# Mutating an antibody Fv against a HigA antitoxin

The surface our binder covers is a patch of helices and their adjoining loops, where charged side chains sit among small nonpolar ones. It belongs to a HigA family addiction module antitoxin from Sphingomonadaceae, and the sequence may be just one domain of that protein.

Here is the target: MLVTEFLEPERLTIEQLAGDIGVPPERVASVVEGAVPMDGELDLRLSRYFRLSEGFFLRLQNQYDLLEAKRALNGALDRIVPRAA

And here is the starting Fv: VH: EVQLVESGGGLVQPGGSLRLSCATSGYTFTNSIIHWMRQAPGKGLEWVAGIFPARGIISHNQRFMDRFTISVDKSTSTAYMQMNSLRAEDTAVYYCARYRFELIGGKLTLSGVWGQGTLVTVSS VL: DIQMTQSPSSLSASVGDRVTITCRASQDISNYLNWYQQKPGKAPKLLIYYTKKLQSGVPSRFSGSGSGTDYTLTISSLQPEDFATYYCQQANVYPYTFGQGTKVEIK

Predicted starting complex, target first:
Amino acid sequence: MLVTEFLEPERLTIEQLAGDIGVPPERVASVVEGAVPMDGELDLRLSRYFRLSEGFFLRLQNQYDLLEAKRALNGALDRIVPRAA
Amino acid sequence: EVQLVESGGGLVQPGGSLRLSCATSGYTFTNSIIHWMRQAPGKGLEWVAGIFPARGIISHNQRFMDRFTISVDKSTSTAYMQMNSLRAEDTAVYYCARYRFELIGGKLTLSGVWGQGTLVTVSS
Amino acid sequence: DIQMTQSPSSLSASVGDRVTITCRASQDISNYLNWYQQKPGKAPKLLIYYTKKLQSGVPSRFSGSGSGTDYTLTISSLQPEDFATYYCQQANVYPYTFGQGTKVEIK
Repeated sequence: MLVTEFLEPERLTIEQLAGDIGVPPERVASVVEGAVPMDGELDLRLSRYFRLSEGFFLRLQNQYDLLEAKRALNGALDRIVPRAA
Repeated sequence: EVQLVESGGGLVQPGGSLRLSCATSGYTFTNSIIHWMRQAPGKGLEWVAGIFPARGIISHNQRFMDRFTISVDKSTSTAYMQMNSLRAEDTAVYYCARYRFELIGGKLTLSGVWGQGTLVTVSS
Repeated sequence: DIQMTQSPSSLSASVGDRVTITCRASQDISNYLNWYQQKPGKAPKLLIYYTKKLQSGVPSRFSGSGSGTDYTLTISSLQPEDFATYYCQQANVYPYTFGQGTKVEIK
């Protein structure tokens, strides 16, 4: 996501992005690789840099995490009866 | 082969100045960060500053900002550190190092290669 | 700045021993922790980045672990060429900071 939607179209390297937002490149690299989840500080720096709303990258991560959880659950949610309102 | 060679070290009196050079080869100079570190004799390591040559973006240890300035010359693939108002405590071996994240076999990896260092001695 | 404290300051061990070096950060560094090896008269060499990822060409007897503020470098079977001083370094925030070093001596 960050690579294909933000780094590649803008022709930004990890080092250049990290320098532009004032963090060590390790912070950006780890999120790009998926080894570390997005955090609030990095979201704020990235959303400011790309002129996006605060929380944009955290919301994308949440969407991805939900989709992956649904896939892993493989229909198990269907056995849960919603509580009556 | 990635190589970094520091030069410009030597003996200088307190209050003096030196300019260190870091000649690089074997990689694309503008797409990697060059860091400067130092190590006083028998002591541990300190990070001084880093520069991304393509944009001239500098990250600086504030302990050194007022006396040490780093720069690059892209045409010669060389990084520099100008050291002013030197003190005895600045006596150290100064290293430059190239750091870059690369995609190798679909996996993001870090490459970190150091030069052999140049000795700066500040002594009356 | 984040203070990095290594333990022990030095150790002596025999070839084949399991060696463990610890590194404690003054605050959470979220696994942004590198390990370096430095032999006398030589520049430091990056061994491990991001707590446990081995640099290319580093033998598998080296491993790293930890989280939060506490990190460990382990050499599973010490070899004669592992005589060196080892440093940890945090890469969570600028300025990068290093531990004071651990000297490993081969008996």

Every structure and outcome you will meet is a model's prediction, with no experiment behind it. Binder residues carry H: for the heavy chain or L: for the light chain, and target residues carry no prefix. Numbering is sequential along each chain, following no antibody scheme. Our first running best is the starting design, which has no reliable placement on the target.

1. Predicted binding after H:leucine 108 to alanine, L:tyrosine 50 to methionine and L:tyrosine 96 to aspartate is on par with that of the running best. These mutations shrink side chains in CDR-H3, CDR-L2 and CDR-L3, but the placement stays uncertain, so we have no contacts to interpret.

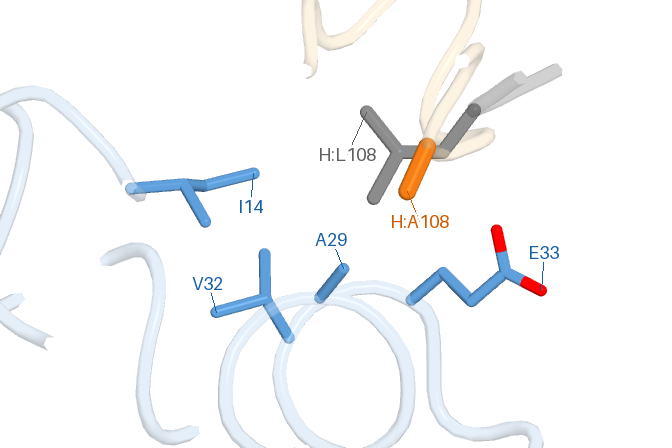
H:leucine 108 to alanine, with the old side chain in gray, the new one in orange, and target Ile14, Ala29, Val32 and Glu33 in blue. Only one of the repeated predictions is pictured each time, with dashes for its possible hydrogen bonds; the discussion ignores those that don't recur across predictions.

2. Once L:tyrosine 96 is mutated to methionine, the modelled interaction is undermined. CDR-L3 gives up a ring and a hydroxyl, though without a dependable structure we cannot say which matters.

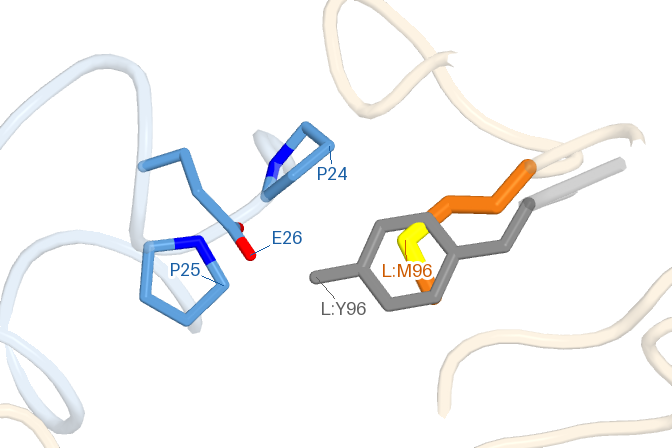
L:tyrosine 96 to methionine, with target Pro24, Pro25 and Glu26.

3. Think of H:phenylalanine 101 to proline as a downgrade to predicted binding. Proline removes a ring and a backbone NH from CDR-H3, but again no trustworthy contacts explain the result.

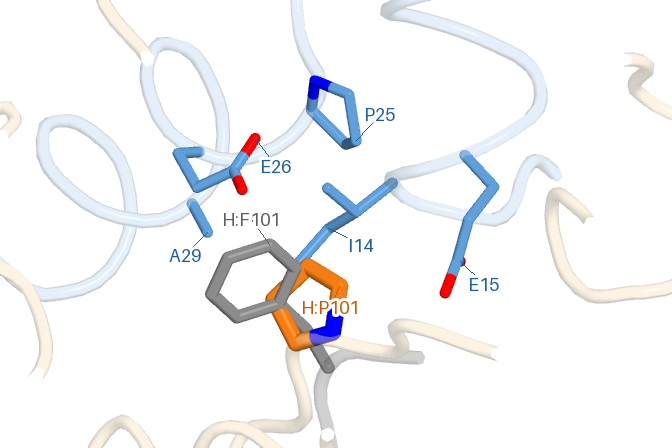
H:phenylalanine 101 to proline, with target Ile14, Glu15, Pro25, Glu26 and Ala29.

4. Incorporating H:arginine 55 to asparagine is expected to leave affinity about the same. This variant can be placed on the target, where the CDR-H2 asparagine only grazes Gln16 and Asp20.

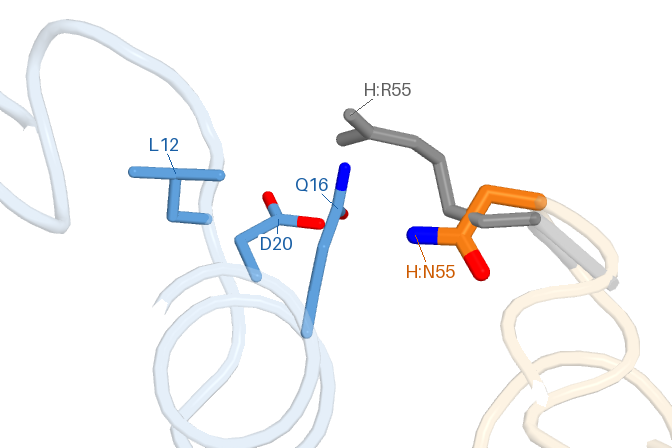
H:arginine 55 to asparagine, with target Leu12, Gln16 and Asp20.

5. Computed binding after H:isoleucine 57 to glutamine is level with that of the running best. The glutamine, also in CDR-H2, rests against Gly19 and hydrogen-bonds to Asp20, with no evident benefit. We still hold the starting design.

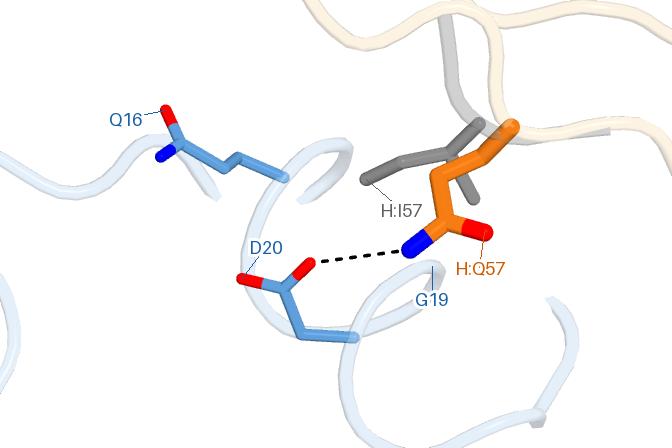
H:isoleucine 57 to glutamine, with target Gln16, Gly19 and Asp20.

6. Once L:tyrosine 32 is mutated to histidine, the predicted interaction is strengthened. The uncertain placement gives way to a defined one. This CDR-L1 histidine lies against Glu26, Arg27 and Ser30, and hydrogen-bonds to Ser30 and the Glu26 backbone. Its compact ring, able to donate and accept hydrogen bonds, probably suits this polar stretch of helix. We carry it forward.

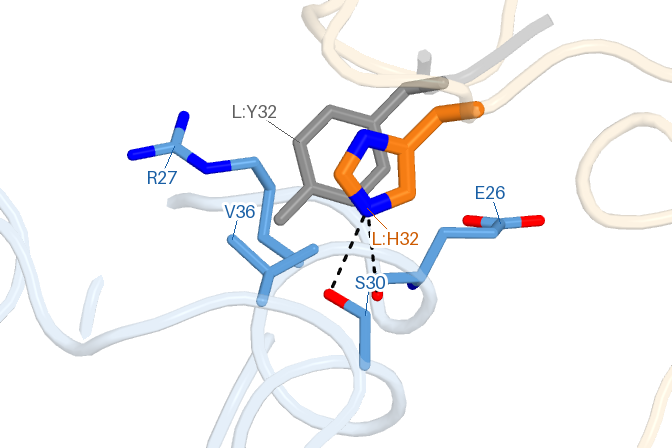
L:tyrosine 32 to histidine, with target Glu26, Arg27, Ser30 and Val36.

7. Think of H:isoleucine 57 to leucine, H:phenylalanine 101 to leucine and L:histidine 32 to tyrosine, together, as a large downgrade to modelled binding. In the running best, H:Ile57 touches Gly19, while H:Phe101 nestles among Ile14, Pro25, Glu26 and Ala29. With both replaced and the histidine gone, the binder has no reliable position. We cannot divide the blame among the three.

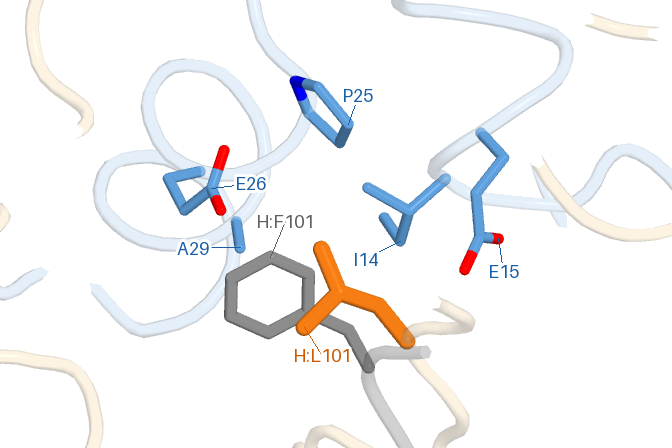
H:phenylalanine 101 to leucine, with target Ile14, Glu15, Pro25, Glu26 and Ala29.

8. Incorporating H:leucine 108 to threonine is predicted to boost affinity. The CDR-H3 leucine packs against Ile14, Ala29, Val32 and Glu33. Threonine retains only Ala29 from that packing, but keeps the backbone hydrogen bond to Glu33 and adds one from its hydroxyl. Nearby, H:Leu103 now reaches Val32. These gains seem to outweigh the lost packing, and the threonine stays.

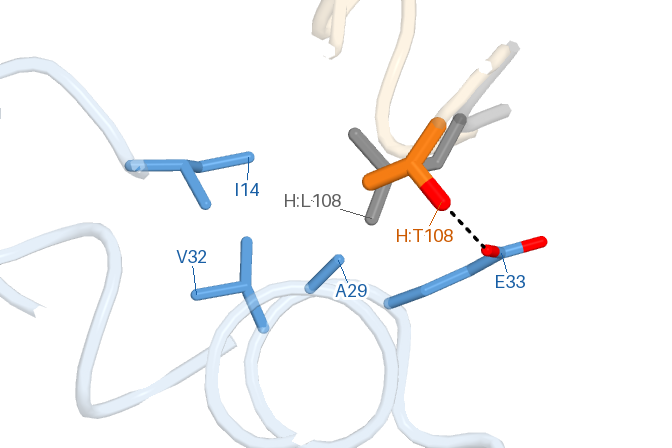
H:leucine 108 to threonine, with target Ile14, Ala29, Val32 and Glu33.

9. Predicted binding after L:alanine 91 to valine is on par with that of the running best. Either CDR-L3 side chain sits against Glu26, and the extra bulk finds no new partner. We keep alanine.

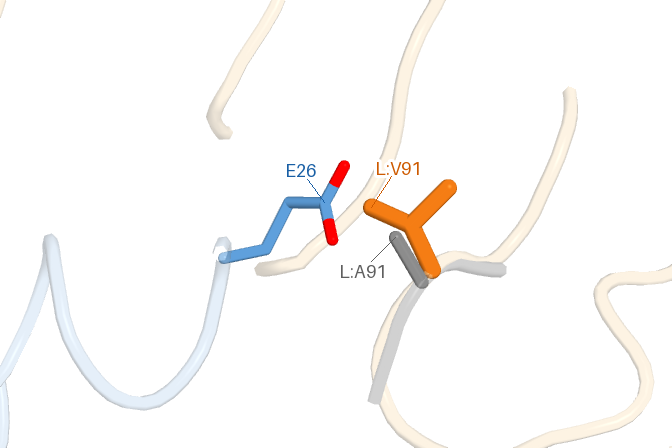
L:alanine 91 to valine, with target Glu26.

10. Once the mutations H:arginine 55 to glycine, L:serine 30 to asparagine and L:valine 93 to proline are made, the computed interaction is undermined. Glycine loses the arginine's salt bridge to Asp20. In CDR-L1, L:Asn30 drops a faint contact with Val36 and L:His32 stops packing against Ser30. In CDR-L3, proline brushes Pro24 as valine does, and L:Asn92 gains contact with Arg27. The lost salt bridge is a plausible cause, but this variant does not isolate it.

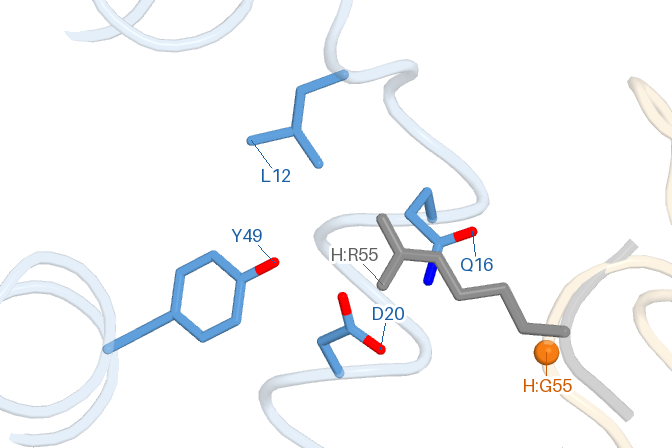
H:arginine 55 to glycine, with target Leu12, Gln16, Asp20 and Tyr49.

11. Think of L:tyrosine 94 to aspartate as a severe downgrade to predicted binding. The CDR-L3 tyrosine covers Val23 and Pro24, whereas aspartate makes no lasting contact, and L:Tyr96 loses its hydrogen bond to Glu26. A short, charged side chain is probably a poor partner for these nonpolar loop residues.

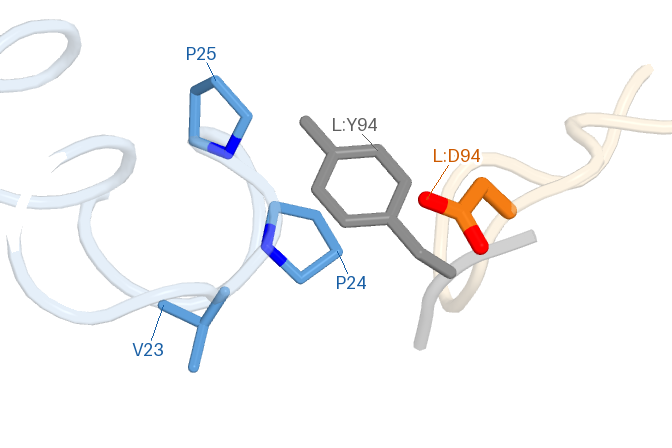
L:tyrosine 94 to aspartate, with target Val23, Pro24 and Pro25.

12. Incorporating H:glycine 106 to glutamate is not expected to alter affinity appreciably. Glycine skims Glu33, and glutamate only skims Val32 and Glu33, so this CDR-H3 position appears peripheral. Glycine remains.

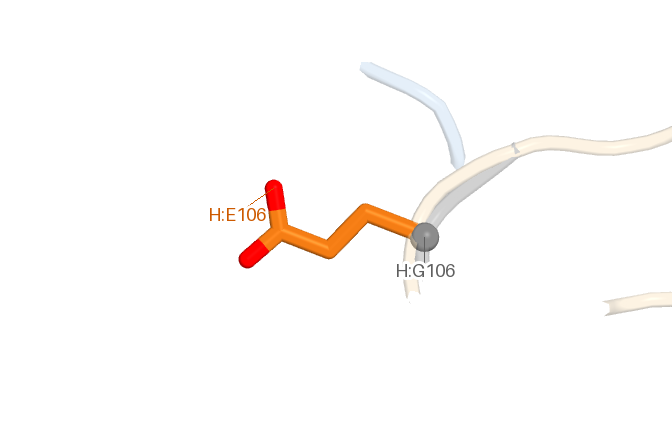
H:glycine 106 to glutamate, with no target residue near enough to be drawn.

13. Modelled binding after H:phenylalanine 101 to aspartate is far worse than that of the running best. Phenylalanine packs among Ile14, Pro25, Glu26 and Ala29 while its backbone hydrogen-bonds to Glu15. With aspartate, the binder can no longer be placed with confidence. Losing the ring probably hurts, as the proline variant also suggests, and the nearby glutamates may repel the new charge.

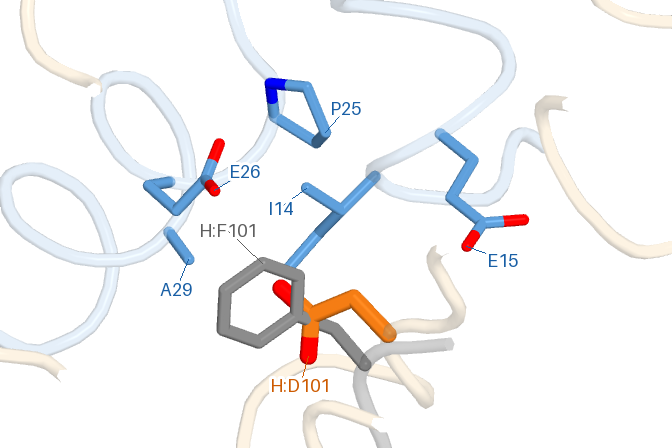
H:phenylalanine 101 to aspartate, with target Ile14, Glu15, Pro25, Glu26 and Ala29.

14. Once L:tyrosine 50 is mutated to asparagine, the predicted interaction is preserved much as in the running best. The CDR-L2 ring lies across Ser30, Ala35 and Val36, while asparagine hardly reaches Glu26. New packing between H:Thr108 and Glu33 may compensate, or the ring may contribute little. We leave this mutation behind.

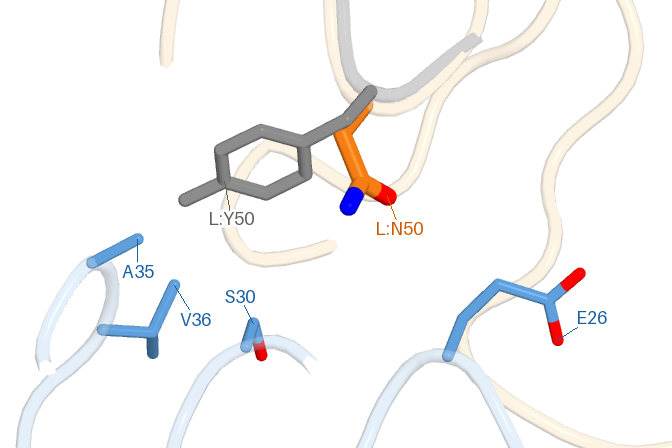
L:tyrosine 50 to asparagine, with target Glu26, Ser30, Ala35 and Val36.

15. Think of H:isoleucine 33 to tryptophan, L:tyrosine 50 to phenylalanine and L:valine 93 to aspartate as a joint upgrade to computed binding. In CDR-H1, tryptophan keeps isoleucine's packing against Glu15 and Pro25 and adds a hydrogen bond to the Glu15 backbone, which its indole NH makes possible. Phenylalanine covers the same residues as tyrosine. Aspartate trades a glancing contact with Pro24 for a salt bridge to Arg27, although it sits near the like charge of Glu41. The L:Asn92 backbone also gains a hydrogen bond to Arg27. No single mutation can claim the credit, and all three go forward.

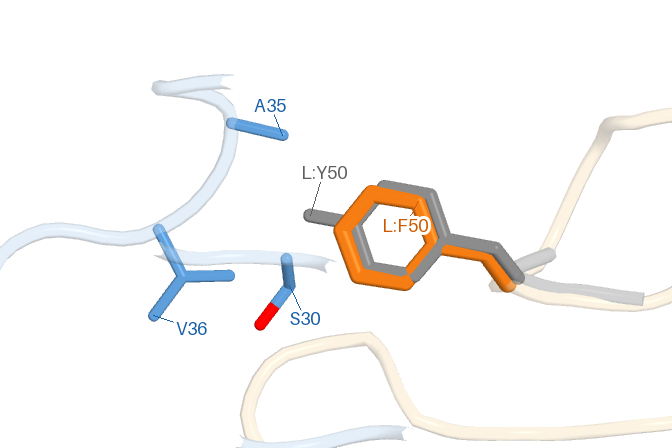
L:tyrosine 50 to phenylalanine, with target Ser30, Ala35 and Val36.

16. Incorporating H:threonine 108 to valine is predicted to reduce affinity. Valine packs against Glu33 and keeps the backbone bond, but loses the side-chain hydrogen bond and the Ala29 contact. Elsewhere, H:Trp33 loses its hydrogen bond, H:Ile57 leaves Asp20, and L:Phe50 exchanges Ala35 for Glu26 and Ala29. Since valine has nearly threonine's shape, we can infer that the hydroxyl matters.

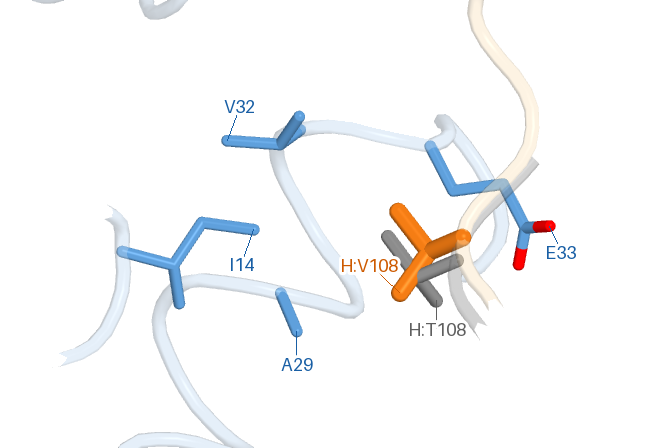
H:threonine 108 to valine, with target Ile14, Ala29, Val32 and Glu33.

17. Predicted binding after L:histidine 32 to tyrosine is worse than that of the running best. Tyrosine packs against the same residues and still bonds to Ser30, but misses the hydrogen bond to the Glu26 backbone. H:Trp33 also loses its hydrogen bond, and packing disappears between H:Ile57 and Asp20 and between L:Tyr96 and Glu26. Perhaps the larger ring nudges the whole binder.

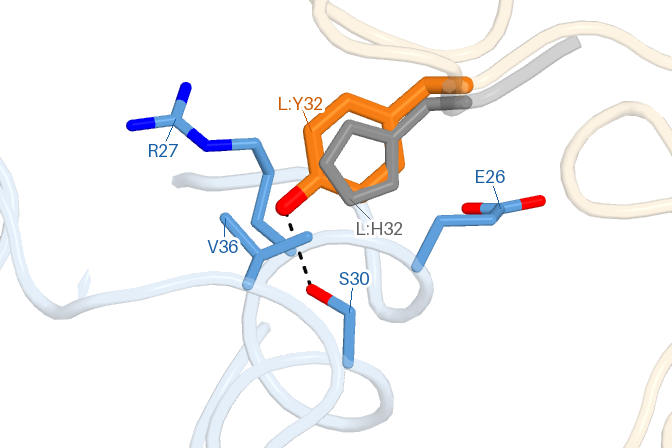
L:histidine 32 to tyrosine, with target Glu26, Arg27, Ser30 and Val36.

18. Once H:lysine 107 is mutated to leucine, the modelled interaction is essentially preserved. Both CDR-H3 side chains lean on Glu33, and the lysine forms no salt bridge there, which may be why its charge is dispensable. The running best stands.

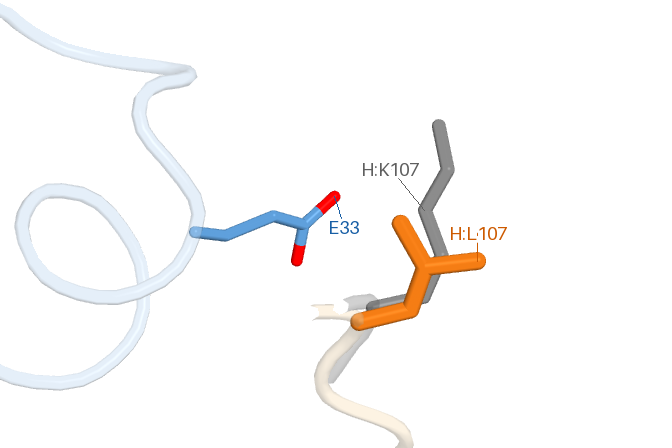
H:lysine 107 to leucine, with target Glu33.

Our overall best is variant 15, which differs from the start by H:Trp33, H:Thr108, L:His32, L:Phe50 and L:Asp93. Its predicted binding is far better than the starting design's, with moderate confidence in the modelled interface.

Here is its sequence: VH: EVQLVESGGGLVQPGGSLRLSCATSGYTFTNSWIHWMRQAPGKGLEWVAGIFPARGIISHNQRFMDRFTISVDKSTSTAYMQMNSLRAEDTAVYYCARYRFELIGGKTTLSGVWGQGTLVTVSS VL: DIQMTQSPSSLSASVGDRVTITCRASQDISNHLNWYQQKPGKAPKLLIYFTKKLQSGVPSRFSGSGSGTDYTLTISSLQPEDFATYYCQQANDYPYTFGQGTKVEIK

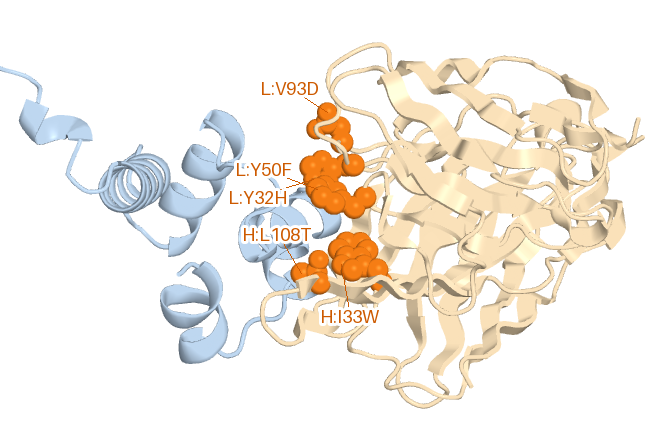
The whole final complex, with the target in pale blue, the binder in pale orange, and side chains that differ from the start as orange spheres.

So what does this target want? The predictions favor aromatic rings on its nonpolar spots: H:Phe101 among Ile14, Pro25 and Ala29, and L:Tyr94 over Val23 and Pro24, with L:Tyr96 alongside bonding to Glu26. Along the helix, they favor compact hydrogen-bonding side chains, namely L:His32 for Ser30 and the Glu26 backbone, and H:Thr108 for Glu33.

The favored model also sets H:Trp33 against Glu15 and pairs opposite charges: H:Arg55 with Asp20, H:Arg100 with Glu15, L:Lys53 with Glu33, and L:Asp93 with Arg27. The individual worth of these contacts is less certain. Positions H:106, H:107, L:50 and L:91 tolerate the single mutations tried. To preserve predicted binding, avoid replacing the rings at H:101 and L:94, especially with aspartate, and avoid methionine at L:96, tyrosine at L:32 or a purely nonpolar side chain at H:108.